# Recognition of a HigB toxin by a minibinder

The target is a bacterial HigB family toxin from a type II toxin-antitoxin system. Its site combines a hydrophobic stretch of β-sheet with neighbouring helices, loops and an arginine-rich tail.

Target sequence: MHRATGRFRRQYEELPEDGRALADKSFGPLKNNPQHPSLQPKRVGVFWSARVGLGHRALAIQDGDDYTWVWIGTHDEYKRMIRRR

Starting binder, 92 residues: QDPYSEQLTFRVTSKNGKKYILIIGISKNGEPPTLLATFYEDGESVSTLAAIVSEDGLPLFPVLKDTLSEEEKEFLLKEQIKKFKKIAEKLQ

Folding the sequences together gives this model.
Amino acid sequence: MHRATGRFRRQYEELPEDGRALADKSFGPLKNNPQHPSLQPKRVGVFWSARVGLGHRALAIQDGDDYTWVWIGTHDEYKRMIRRR
Amino acid sequence: QDPYSEQLTFRVTSKNGKKYILIIGISKNGEPPTLLATFYEDGESVSTLAAIVSEDGLPLFPVLKDTLSEEEKEFLLKEQIKKFKKIAEKLQ
């Protein structure tokens, strides 16, 4: 099962219209198989990271078969957030 | 399967006197370190937050719907995260 937090939904709605349209196309494979290769899935500690659209990534927490999406942002925002010292 | 490197358990009390069990799972399998914090009331999960421990701070991500106010979560989690940071510094 896939769920989204209020923060994620707001961030998703704040995407530029063309970016949101591309993210919508990514969302189908993400819901069906979050490890689908086209999503470029990657584990970052307790998070799963997936590509959404052309220039964004999203973070989720997995609990069994359930995924809760908690953040979406640009590739640059993502890299800054996970940067090592 | 359990992604956590360490797990810490705390008993915490809110300003209103409500008691919670706080369990923090810590993952250091990649960089940066990350954690998942879950508050339990009477054995039931009532709030879950995820965090990334980075050079620029500690971004928090509410994960599950919960009954705790944002103010109460910040109060309870902020104090325990301070203790976690001190412990992590001593372990390095």

The target's strands present F47, L59, I61, V70 and W71, with V46 in an adjoining loop and M81 on a helix. Its charged residues here include R7, R43, D63 and, in the tail, R83 to R85.

All structures are predicted, and every binding outcome is computed from them rather than measured. Each round makes substitutions in the best binder so far, called the reference. The first reference is the starting design, which the model cannot place on the target with confidence.

## The binder's strands

Round 1. Once L35->W + F61->W is introduced, the design becomes a weaker binder in the prediction. Both substitutions enlarge hydrophobic side chains, on the binder's third and fifth strands. Neither design has a reliable placement, so contacts cannot explain the loss.

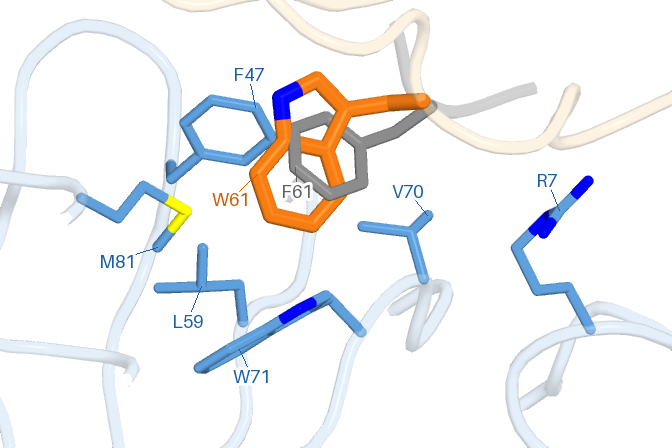
F61->W beside target R7, F47, W71 and M81, with the old side chain gray, the new one orange and target residues blue. Here and below, any dashes link polar atoms that lie close in one sampled model; some don't hold up in repeat predictions, and the text doesn't count them.

Round 2. The model's output for L35->E + I52->V is impaired binding. The third strand gains a charge and a side chain on the fourth shrinks, but the binding mode remains unresolved.

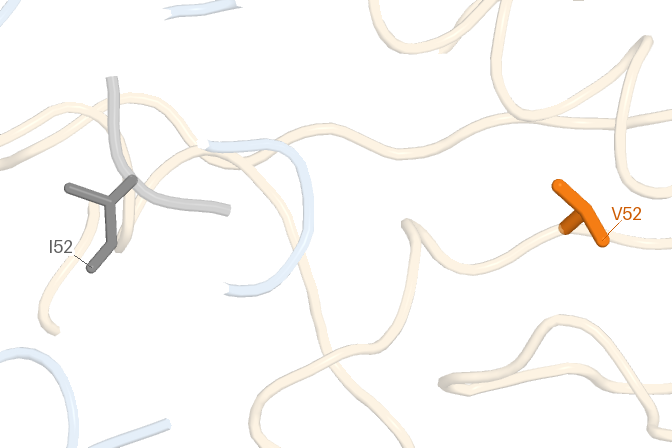
I52->V, with the old binder laid onto the new pose and no target residue near enough to draw.

Round 3. By the model's reckoning, the L35->W + A50->M variant is a weaker binder than the reference. Extra bulk on the third and fourth strands yields no dependable complex to interpret, and the starting design stays.

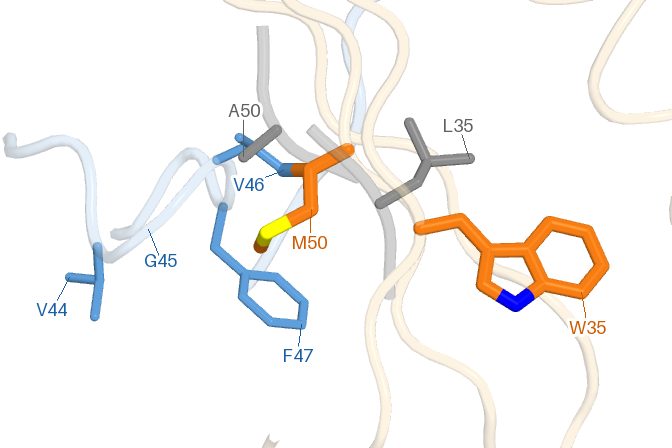
A50->M and L35->W near target V44 to F47, with the old binder laid onto the new pose.

## The rim of the site

Round 4. With P3->E + S45->R in place, predicted binding is stronger than for the reference. A defined complex appears. Binder E3, in the N-terminal loop, lies against target R43 and forms a salt bridge with it, while binder R45, on the fourth strand, pairs with target D63. Complementary charges plausibly help orient the binder, though neither substitution is tested alone. Both are carried forward.

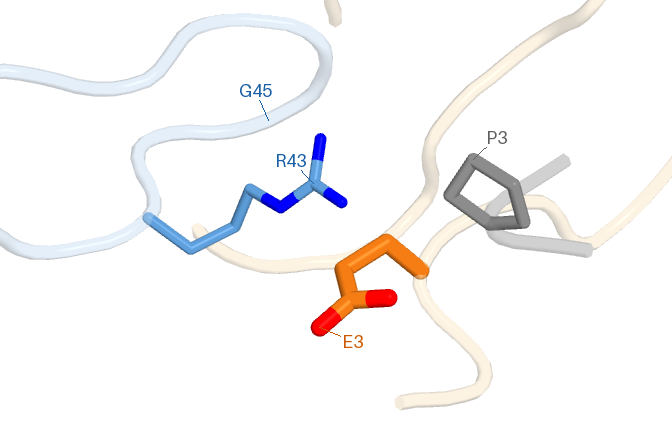
P3->E with target R43 and G45.

Round 5. The D2->P + P62->N variant is predicted to bind the target better. Binder D2 has no lasting partner, whereas proline rests its nonpolar ring on target V46. On the fifth strand, P62 only grazes target T5, R7 and V70, and N62 still brushes T5 and V70.

Elsewhere, binder E31 and P32 settle against target R84, with E31 forming a salt bridge. The gain may therefore reflect a wider adjustment of the fit. This variant becomes the reference.

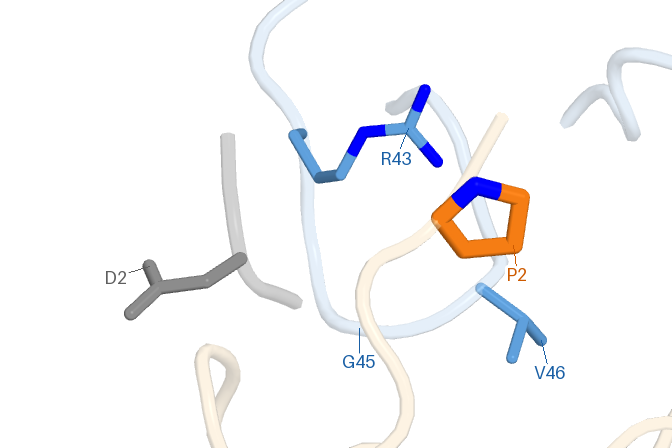
D2->P near target R43, G45 and V46, with the old binder laid onto the new pose.

## The hydrophobic patch and its flanking loops

Round 6. Once S54->E + F61->V is introduced, the design is expected to be a far weaker binder. In the reference, binder S54 hydrogen-bonds from a loop to the backbone of target M81, and binder F61 nestles among target R7, F47, V70, W71 and M81. The variant has no reliable placement. Valine probably underfills the ring's space, and glutamate cannot donate a hydrogen bond as serine does.

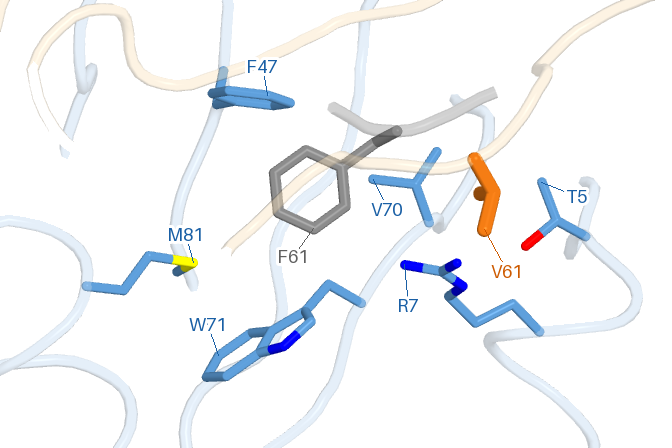
F61->V with target R7, F47, V70, W71 and M81.

Round 7. For I52->R + E55->R, the model returns severely impaired binding. Binder I52 normally lies on target F47 and M81. Loop residue E55 holds target R83 by a salt bridge and a backbone hydrogen bond, and leans on R85. The defined complex disappears, plausibly because one arginine brings charge to a nonpolar patch and the other faces a positive tail.

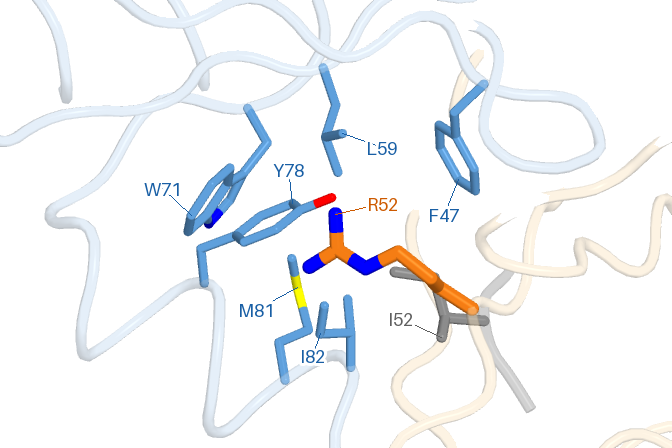
I52->R near target F47, W71 and M81, with the variant laid onto the earlier design's pose.

Round 8. By the model's reckoning, the N29->L + V63->R variant is much weaker than the reference. Before the change, binder N29 hydrogen-bonds from a loop to the backbone of target G45, and V63 on the fifth strand contacts target I61 and T68. Afterwards the placement is uncertain. Leucine lacks a polar side chain, and arginine may fit poorly where a compact valine sits.

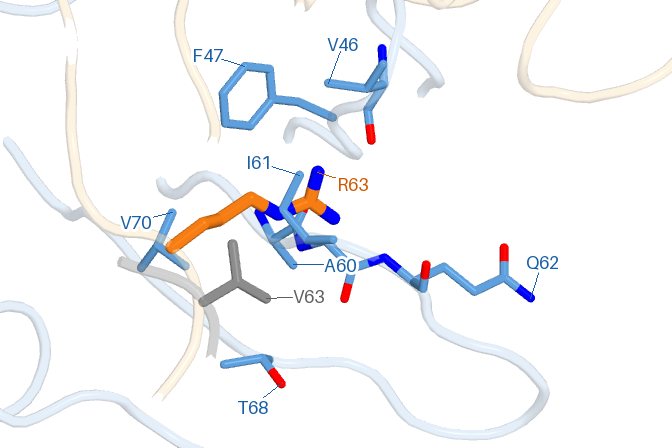
V63->R near target I61, T68 and V70, with the variant laid onto the earlier design's pose.

Round 9. With E31->S + T34->W in place, computed binding is far weaker than for the reference. Serine removes the charge that pairs with target R84. Binder T34, on the third strand, fits against target G45, V46 and F47 and hydrogen-bonds to the V46 backbone, an approach probably too close for tryptophan. No trustworthy complex remains to separate these effects.

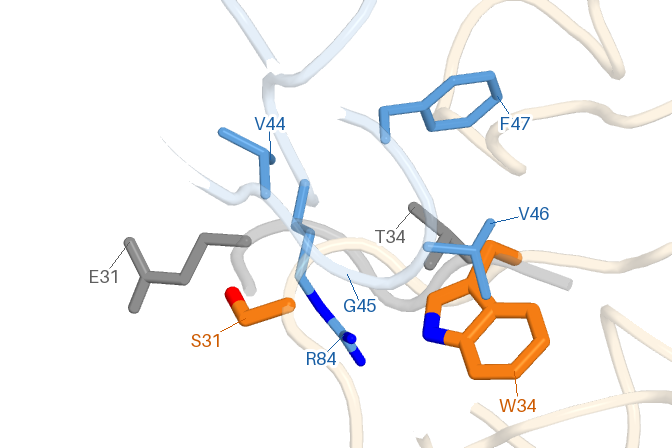
T34->W and E31->S with target V44 to F47 and R84.

Round 10. The L36->D + F61->K variant is predicted to bind far worse. Binder L36, on the third strand, touches target I61 in the reference, while F61 occupies the hydrophobic centre. Burying charges at these positions would be costly, which may be why the model no longer settles on a binding mode.

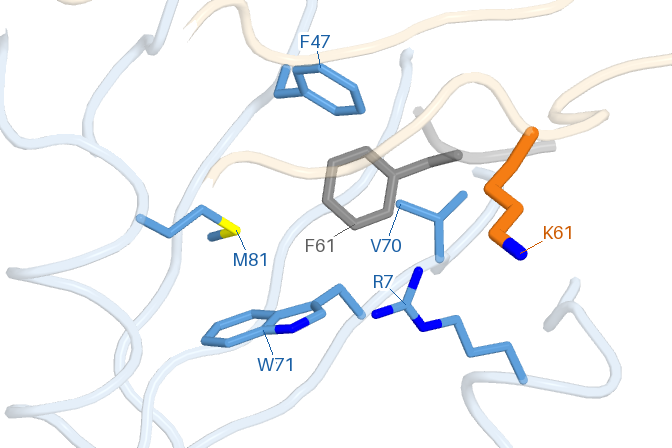
F61->K with target R7, F47, V70, W71 and M81.

Round 11. Once L36->I + A51->L is introduced, the design becomes a much weaker binder in the model. In the reference, L36 meets target I61, and A51 on the fourth strand only skims target F47. The variant cannot be placed reliably, although both positions stay hydrophobic. Altered branching or added bulk could be responsible, but these modest contacts do not explain so large a loss.

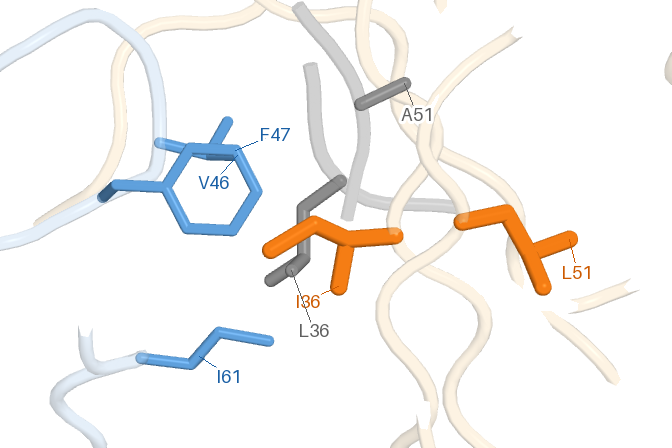
L36->I and A51->L with target V46, F47 and I61.

## Around target V46, F47 and M81

Round 12. The model's output for L35->I + P59->Y is improved binding. Binder residue 35 only brushes target V46 before and after. On the fifth strand, tyrosine takes over proline's contact with target M81, offering an aromatic face of the kind that often suits methionine.

Binder P2 also gains contact with target R43, and Y4 and L36 with target V46, while binder V63 leaves target I61. The benefit may lie partly in this repacking. Both substitutions enter the reference.

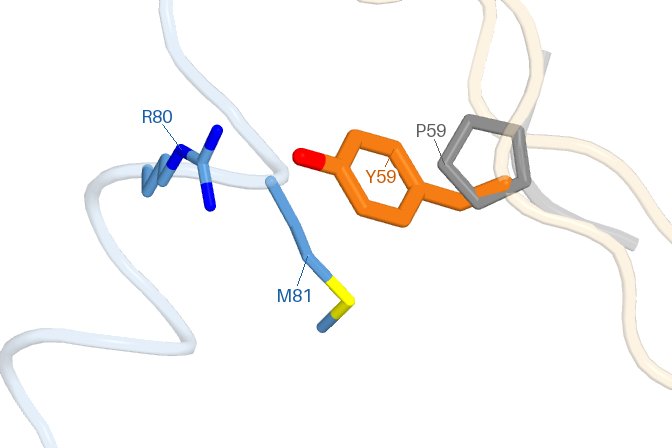
P59->Y with target R80 and M81.

Round 13. By the model's reckoning, the F61->I + N62->H variant is a far weaker binder than the reference. Binder F61 reaches target R7, F47, L59, V70, W71 and M81, whereas isoleucine retains only F47 and V70. H62 loses asparagine's faint touch on target T5.

Binder A50 and V63 also part from target I61 and T68, respectively, and the backbone of binder L60 loses its hydrogen bond to target R7. The missing aromatic ring is the likelier cause, though it is not isolated.

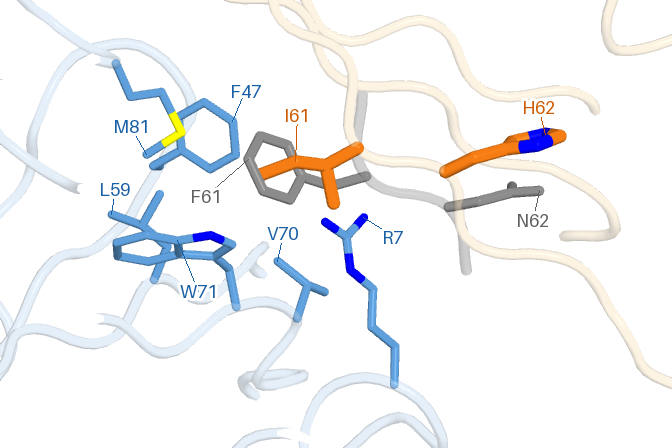
F61->I and N62->H with target R7, F47, L59, V70, W71 and M81.

Round 14. With E31->P + A50->L in place, modelled binding is weaker than for the reference. Proline still touches target R84 but cannot form the salt bridge. Leucine contacts target F47 and I61 just as alanine does, yet binder F61 loses its contact with F47, suggesting that the larger residue disturbs nearby packing.

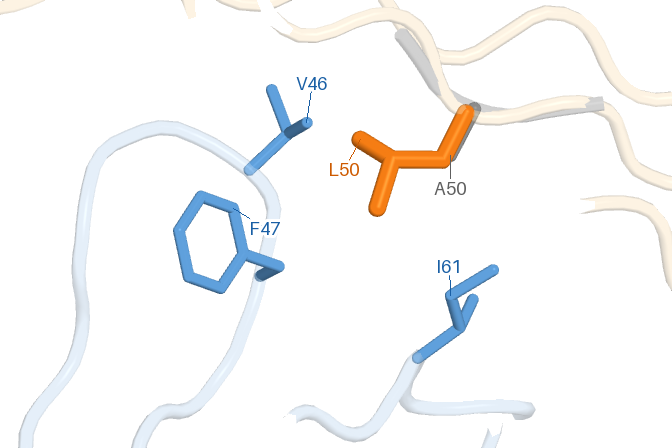
A50->L with target V46, F47 and I61.

## The target's tail and the outer contacts

Round 15. The Y4->F + L91->V variant is predicted to bind about as well as the reference. Phenylalanine preserves the contact with target V46, so the tyrosine hydroxyl seems dispensable. On the binder's helix, residue 91 loses its backbone hydrogen bond to target R85 at no evident net cost. Neither substitution is kept.

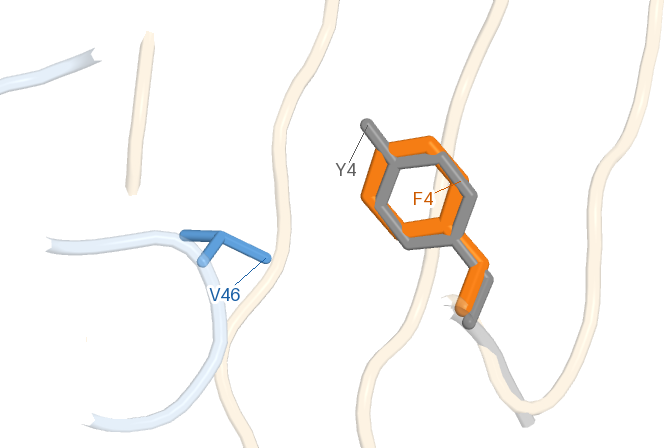
Y4->F with target V46.

Round 16. Once R45->S + E55->Y is introduced, predicted binding is neither tighter nor weaker. Serine replaces the salt bridge to target D63 with a hydrogen bond. Tyrosine gives up the backbone hydrogen bond to target R83 but lies along R83, R84 and R85, and the backbone of binder Q1 gains a hydrogen bond to target Q62. Gains and losses may cancel, and the reference stands.

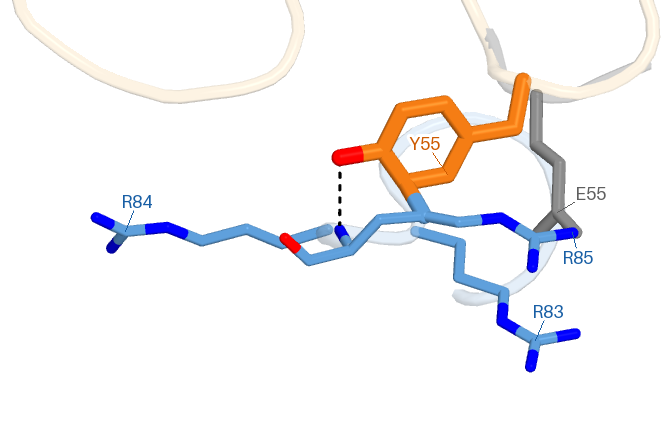
E55->Y with target R83, R84 and R85.

Round 17. For E31->D + L60->R, the model returns impaired binding. Aspartate keeps the charge but loses the salt bridge, only grazing target I82 and R84, probably because it is too short. Binder residue 60 retains its backbone hydrogen bond to target R7. Binder V63 regains target I61, but binder R45 and F61 lose packing against target D63 and L59, respectively.

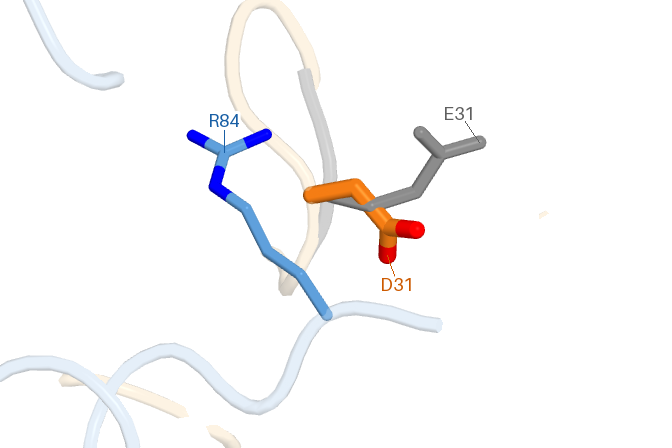
E31->D with target R84.

Round 18. By the model's reckoning, the R45->Y + Y59->V variant is much weaker than the reference. Unlike arginine or serine, tyrosine at binder position 45 fails to engage target D63. Valine still touches target M81, though with a smaller side chain. The salt bridge from binder E31 to target R84 also breaks, so several losses may add up.

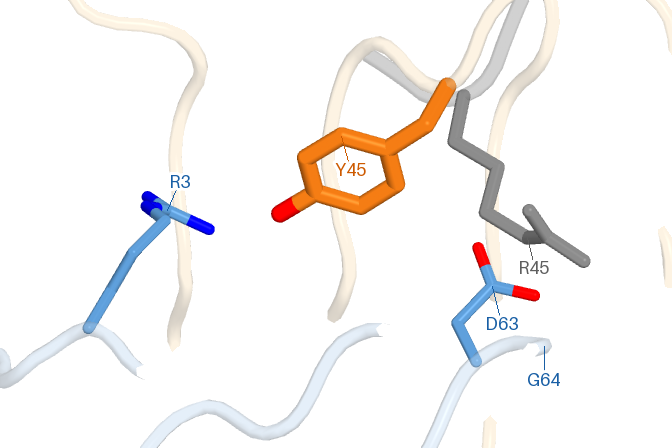
R45->Y with target R3, D63 and G64.

Round 19. With Y59->I + V63->S in place, computed binding is weaker than for the reference. Isoleucine stays on target M81, while serine trades valine's packing on target T68 for glancing contact with T5 and T68. Binder Y40 gains a hydrogen bond to target D63, but binder A50 leaves target I61, and S54 and E55 lose their hydrogen bonds to the target backbone. The interface appears to loosen well beyond the substituted positions.

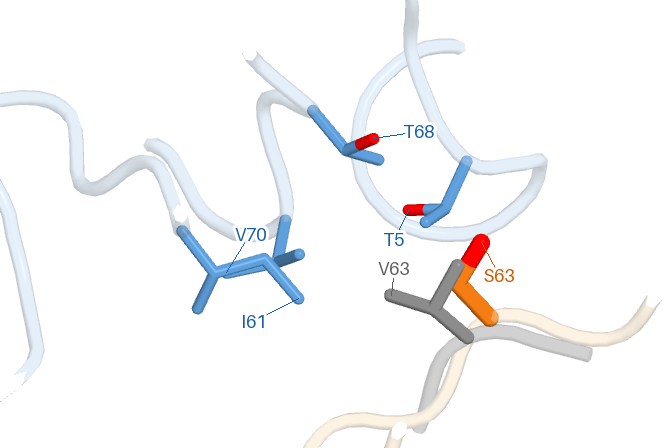
V63->S with target T5, I61, T68 and V70.

## The assembled interface

The best design is the reference established in round 12, predicted to bind far better than the start and with a confidently modelled interface. It carries D2->P + P3->E + L35->I + S45->R + P59->Y + P62->N.

Final sequence: QPEYSEQLTFRVTSKNGKKYILIIGISKNGEPPTILATFYEDGERVSTLAAIVSEDGLYLFNVLKDTLSEEEKEFLLKEQIKKFKKIAEKLQ

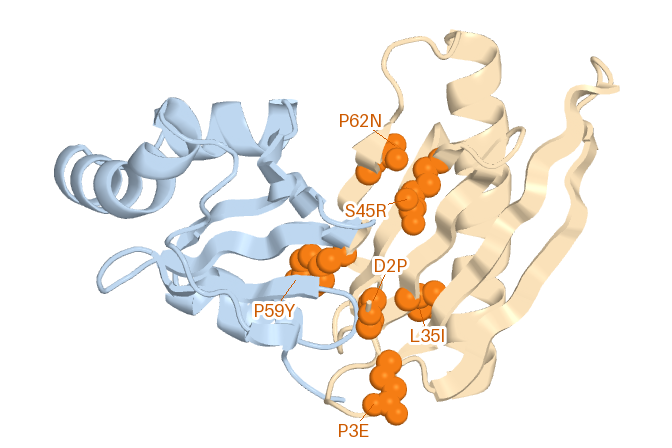
The whole final complex, with the target pale blue, the binder pale orange and side chains that differ from the start as orange spheres.

## What this target wants

Because substitutions come in pairs, preferences at single positions are inferences. At the centre, the predictions favor phenylalanine at binder position 61, spanning the patch around target F47, W71 and M81. Around it they favor closely fitting binder residues: a small A50, aliphatic L36, I52 and V63, and an aromatic Y59 against target M81. Binder P2 and an aromatic ring at position 4 cover target V46, while the small polar T34 and S54 hydrogen-bond to the target backbone.

At the rim, the predictions favor glutamate at binder position 31, long enough to reach target R84, and a hydrogen-bond donor at 45 that engages target D63, either arginine or, alongside Y55, serine. Position 55 accommodates glutamate or tyrosine against the basic tail. Binder E3 pairs with target R43 when first introduced, but that bridge is absent from the final interface.

The changes to avoid, on these predictions, are charges on the hydrophobic face, arginine facing the target's tail, extra bulk at binder positions 34, 50 and 51, and loss of the phenyl ring at 61.